The binder covers a largely hydrophobic surface on an HTH ArsR-type domain-containing protein, formed mainly by helices near the target's N-terminus and another helix further along the chain. It is a 67-residue minibinder that meets this surface with its first and third helices. All structures and binding outcomes here come from computation, not experiment.

Target sequence: MRAVQAAKIFAAMASEPRLKILAYLSKSTMTAGEIAERFDMAKPSLSKHLSILENAGLISSVKKGKFIHYSIVEEHIVNSLDGYLQEVCPTRKPLREESAAKAKSDVED

Starting binder: DNMYDTLAEAFAEAVKIIELAEQGKKEEAKELIKQLKERLKELVKEMENEILKKIIKEILKILDELA

Predicted structure:
């Protein structure tokens, strides 16, 4: 289960355009229109990339009035990778201890 | 020499390594792990984006444990 989630995250990031979208969103929340201004990409292609990222849990969206605003979900990425790390090495916990606190916060939110 | 294209390839290799480990084929993954670790160590030196850098470092920890 943890391996499947980690693999899904890596597969979503196995794309140059999606990595660039994540890099932009790591610096600020953006609408699809704002992201499209940074890419020479048709909007249907951008929408597909955003859907892949959101389905993997790497970004989230909130409708604010007329527009949808996208944000990176760093906590989900870190917690999912830490969960896989713990699964493969239960006696080594430097990420797990830090990520366990974030995972509880992430779940409760 | 596009760093993001190289990183995307690295993430694709990480998926392959996880799949091999899930199949109990860790021995088959060992050379792939070694090569991916070397590539990621170079990428982390060049990566300026803080979130992507953190992710690369976490992958390196996972690869250390799978090896």
């Amino acid at each position: 289960m943890r391996a499947v989630q980690a693999a899904k995250i890596f597969a979503a990031m196995a794309s140059e355009p999606r990595l660039k979208i994540l890099a932009y969103l790591s610096k600020s929340t953006m609408t699809a229109g704002e992201i499209a201004e940074r890419f020479d990409m048709a909007k249907p292609s951008l929408s597909k990339h955003l859907s892949i990222l959101e389905n993997a849990g790497l970004i989230s969206s909130v409708k604010k009035g007329k527009f949808i605003h996208y944000s990176i979900v760093e906590e989900h990425i870190v917690n999912s990778l830490d969960g896989y790390l713990q699964e493969v090495c239960p006696t080594r916990k430097p990420l797990r201890e830090e990520s366990a606190a974030k995972a509880k916060s992430d779940v409760e939110d | 020499d596009n760093m993001y294209d190289t990183l995307a390839e690295a993430f694709a290799e990480a998926v392959k390594i996880i799949e091999l480990a899930e199949q109990g084929k860790k021995e088959e993954a060992k050379e792939l792990i070694k090569q991916l670790k070397e590539r990621l160590k170079e990428l982390v030196k060049e990566m300026e984006n803080e979130i992507l850098k953190k992710i690369i470092k976490e992958i390196l920890k996972i690869l250390d444990e799978l090896a």

Each round mutates the parent sequence, meaning the best design so far. Mutations are always in the binder, and target residues are labelled as such.

## Round 1: L52A, E65D

With L52A and E65D, both in helix 3, predicted affinity is much lower. L52 only grazes target L19 and A23, and alanine keeps no stable contact. D65 trades target V88 for L85 while retaining C89. The leucine may support packing more than its light contacts suggest, but the two mutations cannot be separated here.

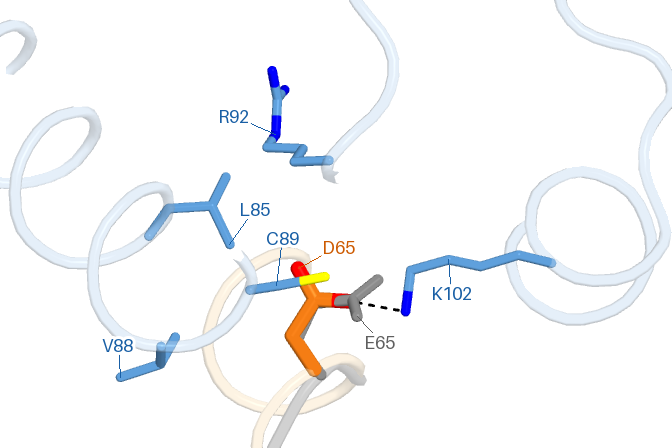
E65D near target L85, V88 and C89, with the old side chain gray, the new one orange and target residues blue. Each close-up shows one of several predicted models, with close polar atoms joined by dashes; the text follows the consensus of the predictions, so the two can differ.

## Round 2: Y4F, N49F

Y4F and N49F leave predicted affinity about the same. F4 keeps the tyrosine's contacts and adds target E16. In the loop before helix 3, F49 gives up a hydrogen bond to target S26 and rests against K27 of the target. Binder K54 also loses its salt bridge to target E74, so gains and losses may cancel.

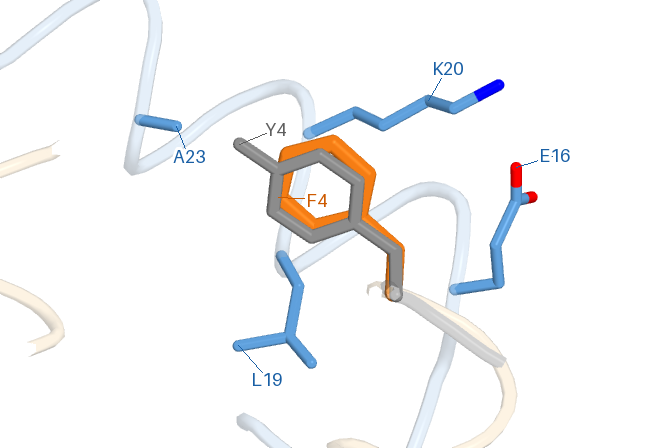
Y4F beside target E16, L19, K20 and A23.

## Round 3: V15A, I51F

The V15A and I51F variant is expected to bind about as well as the parent sequence. Shortening V15 in helix 1 removes contact with target F10 and A11, while the larger F51 in helix 3 reaches target I77. One helix may gain what the other loses.

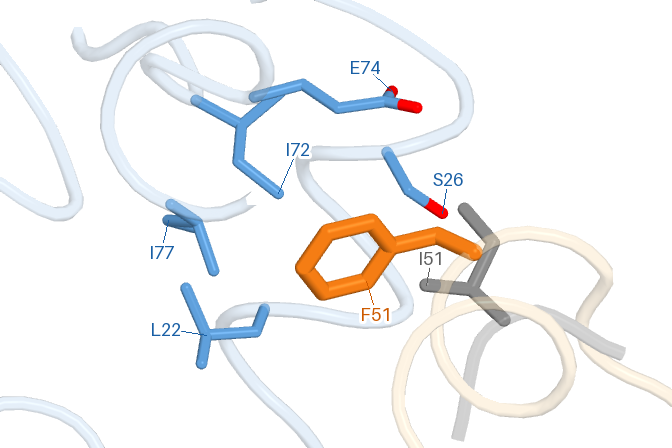
I51F among target L22, S26, I72, E74 and I77.

## Round 4: F11L, L52H

Combining F11L with L52H lowers predicted affinity. L11 still touches target F10, M13, A14 and L19. H52 hydrogen bonds to the backbone of target L19, but the binder shifts and its Y4 loses target L19 and A23. A new hydrogen bond apparently does not make up for disturbed packing.

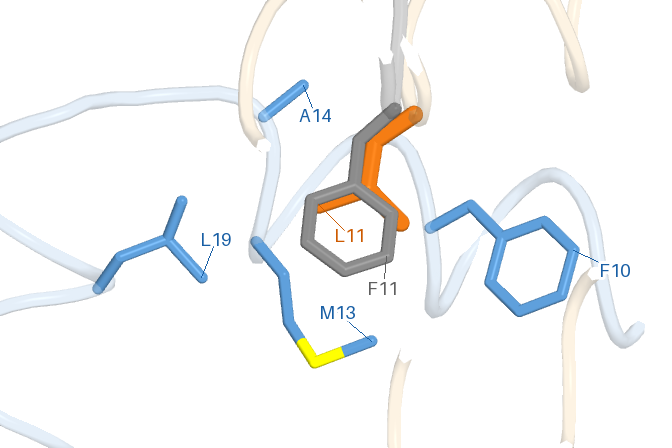
F11L against target F10, M13, A14 and L19.

## Round 5: I51M, K61R

Predicted affinity hardly moves with I51M and K61R. Methionine keeps the isoleucine's neighbours and adds target L22, and arginine lies against target L85 as lysine does. Both helix 3 mutations preserve the side chain's character, which probably explains the tolerance.

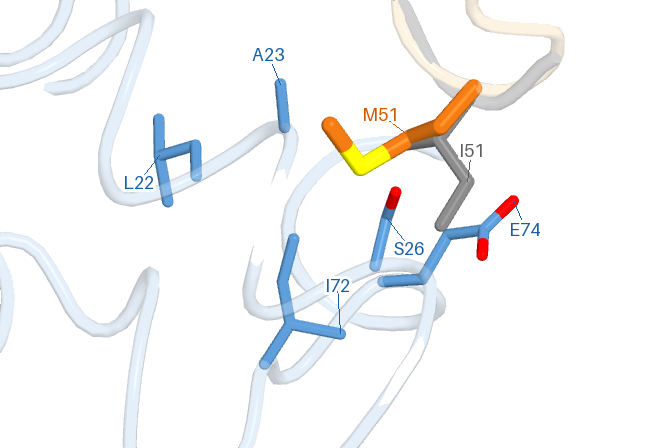
I51M near target L22, S26, I72 and E74.

## Round 6: E22P, L66M

The design carrying E22P and L66M is expected to be a weaker binder. M66 retains the contact with target V88, whereas P22 loses the one with target A3. Proline lacks a backbone NH and could disturb helix 1, making it the likelier culprit, though it is not tested alone.

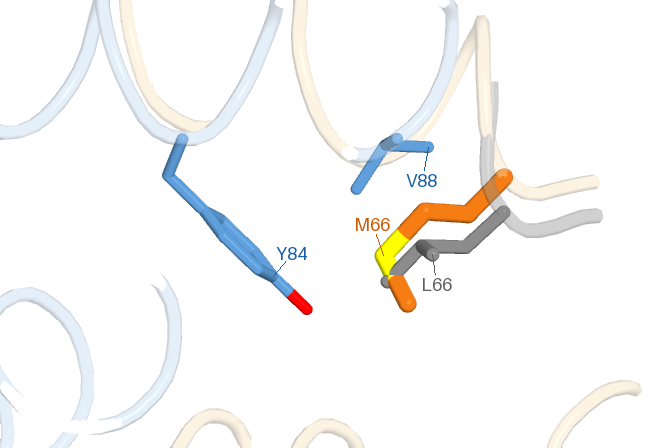
L66M beside target Y84 and V88.

## Round 7: A8L, I55H

A8L and I55H give much lower predicted affinity. In the parent sequence, A8 sits against target A14 and S15, and I55 against target M13 and I77. The variant cannot be placed reliably, so its contacts are unknown. Crowding at position 8 and a polar ring in a greasy patch at 55 are both plausible causes.

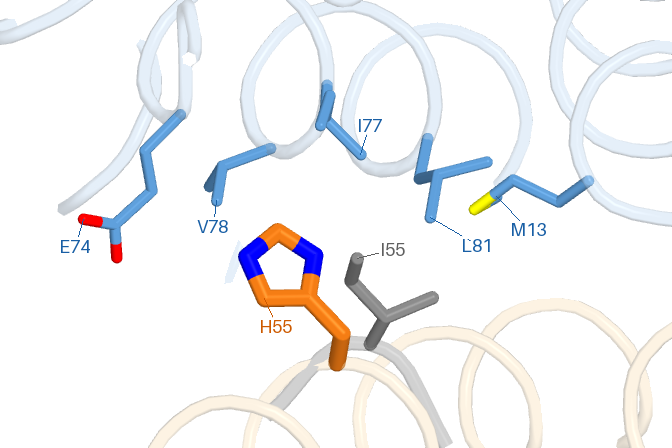
I55H overlaid on the parent sequence's pose, near target M13, I77 and L81.

## Round 8: F11Y, E65K

F11Y with E65K makes little difference to predicted affinity. Tyrosine meets the same target residues as phenylalanine, suggesting room for its hydroxyl. K65 leaves target V88 and C89 for L85, so the glutamate's contacts look dispensable.

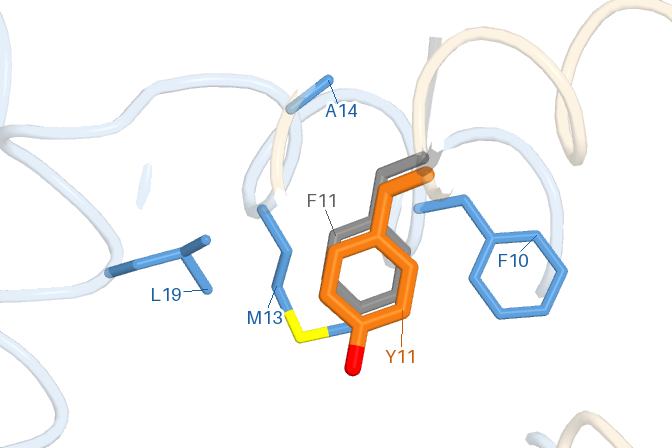
F11Y among target F10, M13, A14 and L19.

## Round 9: F11Y, E58A

Pairing F11Y with E58A leaves predicted affinity essentially unchanged. Y11 again keeps the ring's contacts, and A58 in helix 3 still touches target L81. The carboxylate at 58 seems to contribute little.

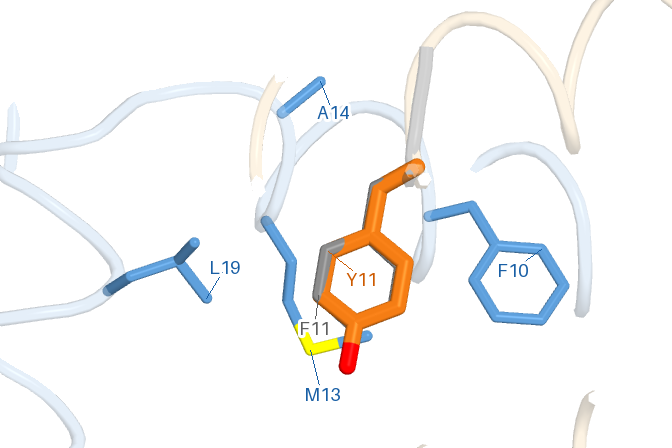
F11Y facing target F10, M13, A14 and L19.

## Round 10: I51F, E65A

With I51F and E65A, the design is expected to be a stronger binder, and it replaces the start as the parent sequence. F51 keeps target S26, I72 and E74 and adds M13 and I77, while binder I55 moves from target I77 to L81. A65 holds target V88 and C89 without a charge.

The ring probably fills its hydrophobic site more fully. Still, I51F brings no net gain in round 3, so either V15A masks a benefit there or E65A contributes here.

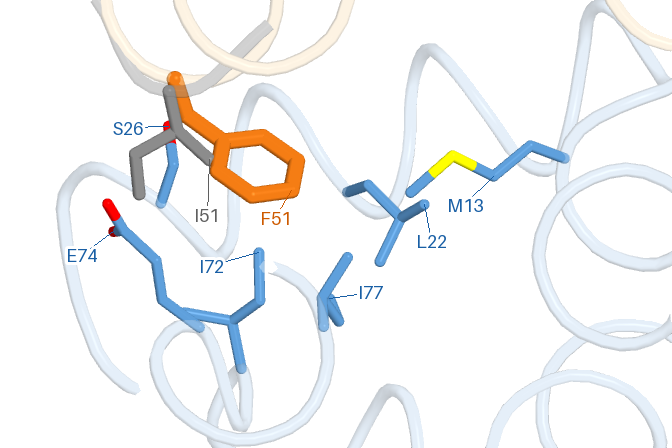
I51F surrounded by target M13, S26, I72, E74 and I77.

## Round 11: D5K, A8N

Predicted affinity is lower after D5K and A8N in helix 1. Lysine removes a negative charge beside target E16 but scarcely reaches that residue. N8 still meets target A14 and S15, where its larger, polar side chain may fit poorly, and binder V15 loses target A7.

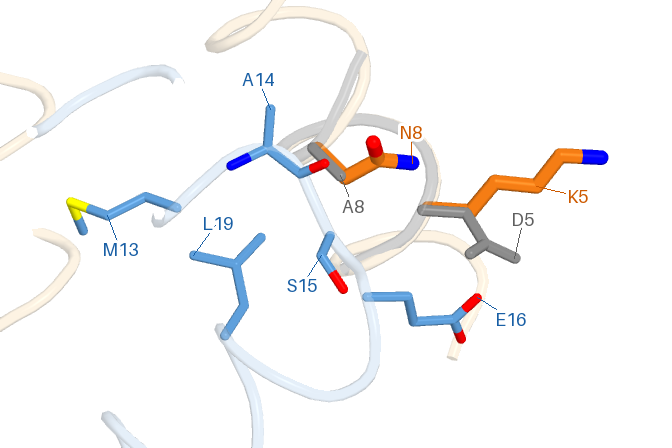
A8N and D5K near target A14, S15 and E16.

## Round 12: D5R, A8L

D5R and A8L are expected to make a much weaker binder. R5 has no lasting target contact. L8 extends to target E16 and L19, but further along helix 1, F11, V15 and I18 lose target A14, A11 and A6, respectively. Together with rounds 7 and 11, this suggests that bulk at position 8 props the helix away from the surface.

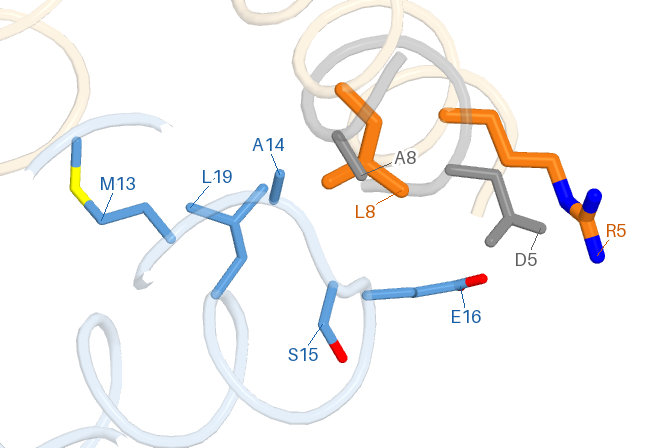
A8L and D5R beside target A14, S15, E16 and L19.

## Round 13: Y4D, D5H

Y4D and D5H yield roughly the same predicted affinity. D4 loses target L19 and A23 and brings a like charge near target E16, while H5 removes one. This end of helix 1 appears forgiving.

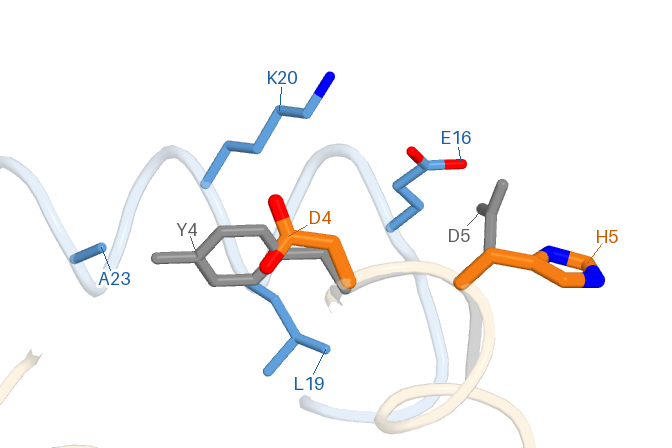
Y4D and D5H near target E16, L19, K20 and A23.

## Round 14: F51R, L52R

With F51R and L52R, predicted affinity is far lower. R51 forms a salt bridge with target E74 but abandons target M13, S26, I72 and I77, and R52 merely brushes target A23. An ion pair seems a poor exchange for that packing, although either arginine could be responsible.

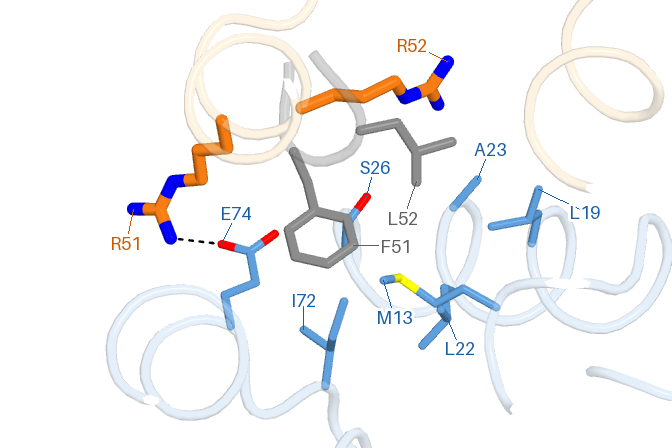
F51R and L52R among target M13, A23, S26, I72 and E74.

## Round 15: Y4R, F11L

The Y4R and F11L variant is expected to bind much like the parent sequence. R4 forms a salt bridge with target E16, perhaps offset by the nearby positive charge of target K20. L11 keeps the phenylalanine's partners. Its tolerance here points toward L52H as the problem in round 4, though the backgrounds differ.

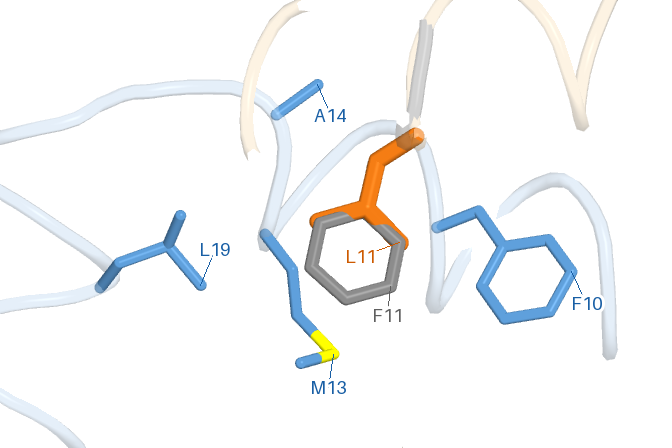
F11L beside target F10, M13, A14 and L19.

## Round 16: D1S, E58L

Predicted affinity is higher with D1S and E58L, and both join the parent sequence. Position 1 has no stable target contact before or after. E58 touches target L81 but lies close to the target's acidic D82, whereas leucine removes that charge, keeps target L81 and adds V78.

E58L is therefore the likelier contributor, though it is not isolated. Since E58A brings no gain in round 9, added hydrophobic reach may matter more than charge removal alone.

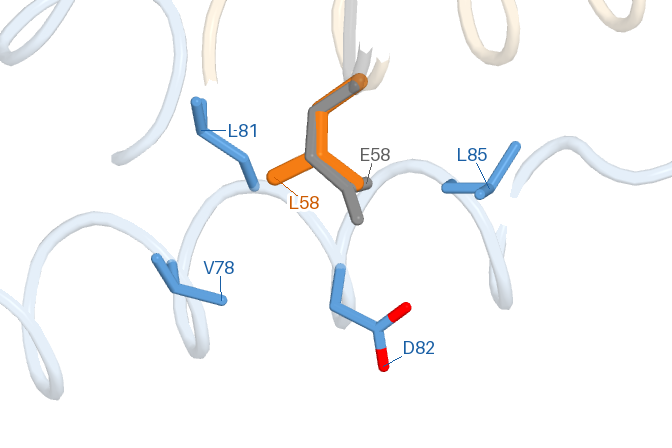
E58L near target V78, L81, D82 and L85.

## Round 17: A14V, Q35K

A14V and Q35K leave predicted affinity about level. In helix 1, valine touches target F10 just as alanine does, while position 35 in helix 2 stays off the interface. The extra bulk finds no new partner, and binder F51 loses target M13.

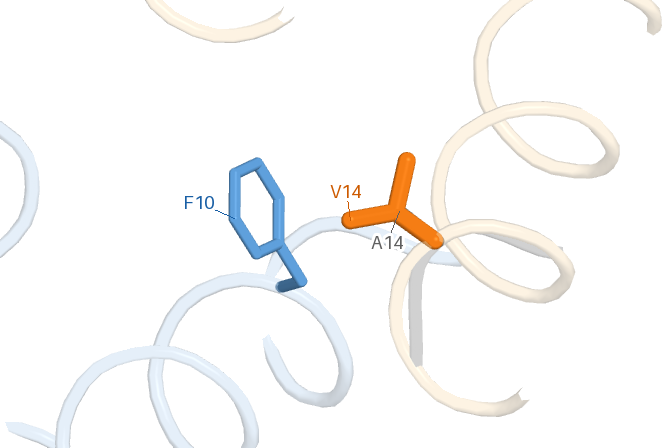
A14V beside target F10.

## Round 18: A14V, K30R

There is no clear change in predicted affinity with A14V and K30R. V14 again meets only target F10, and R30 in helix 2 has no stable target contact. Binder F51 and I55 lose target M13 while A65 and L66 pick up target C89 and Y84, possibly an even trade.

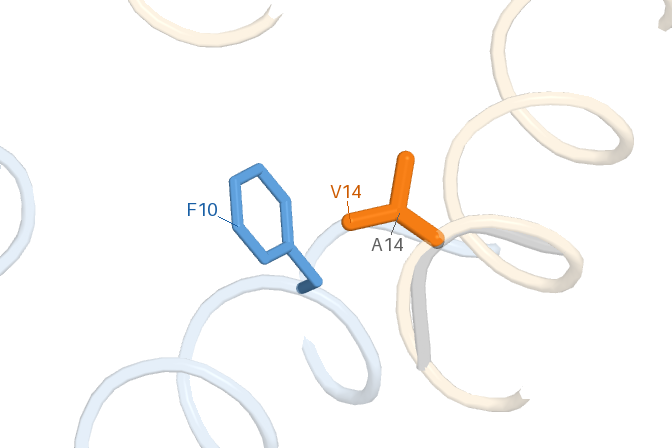
A14V next to target F10.

## Round 19: E9S, K30R

E9S and K30R are expected to give a comparable binder. Neither position 9 in helix 1 nor position 30 engages the target before or after, which fits the outcome.

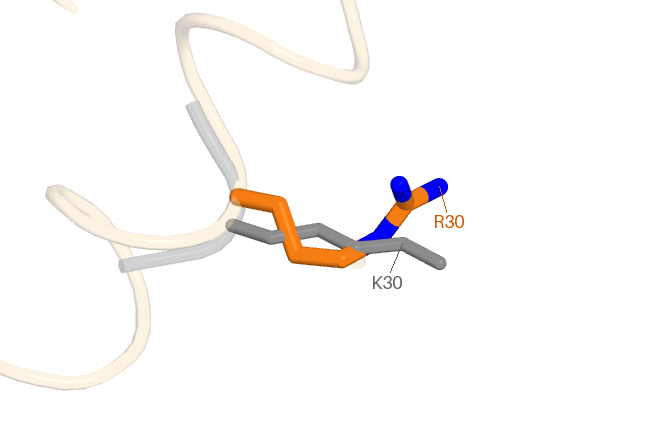
K30R, with no target residue close enough to draw.

## The final design

The best design comes from round 16. It carries D1S, I51F, E58L and E65A, and its predicted affinity is much higher than that of the starting binder.

Final binder: SNMYDTLAEAFAEAVKIIELAEQGKKEEAKELIKQLKERLKELVKEMENEFLKKIIKLILKILDALA

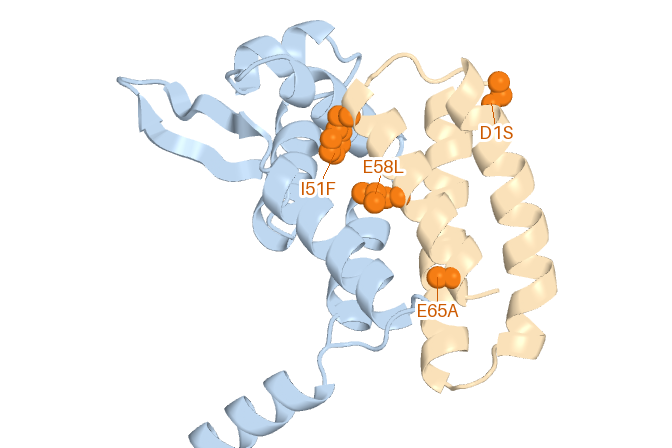
The final complex, with the target pale blue, the binder pale orange and side chains that differ from the start as orange spheres.

## What this target wants

The predictions favor two closely seated, hydrophobic helix faces, although paired mutations make each positional preference an inference. On helix 1, they favor a small alanine at 8 against target A14 and S15, and an aromatic residue or possibly leucine at 11. Binder V15 and I18 complete the packing around target F10.

On helix 3, they favor phenylalanine at 51 reaching target M13 and I77, leucine at 52, isoleucine at 55 and leucine at 58 against target V78 and L81. Binder I62 covers target Y84 and L85, and alanine suffices at 65. The modelled polar links run from binder N2, N49 and K54 to target E16, S26 and E74, respectively.

The predictions disfavor larger residues at 8, proline at 22, small or polar replacements for L52, arginine at 51 and histidine at 55. None of the variants that add a salt bridge or hydrogen bond through a mutated side chain has higher predicted affinity.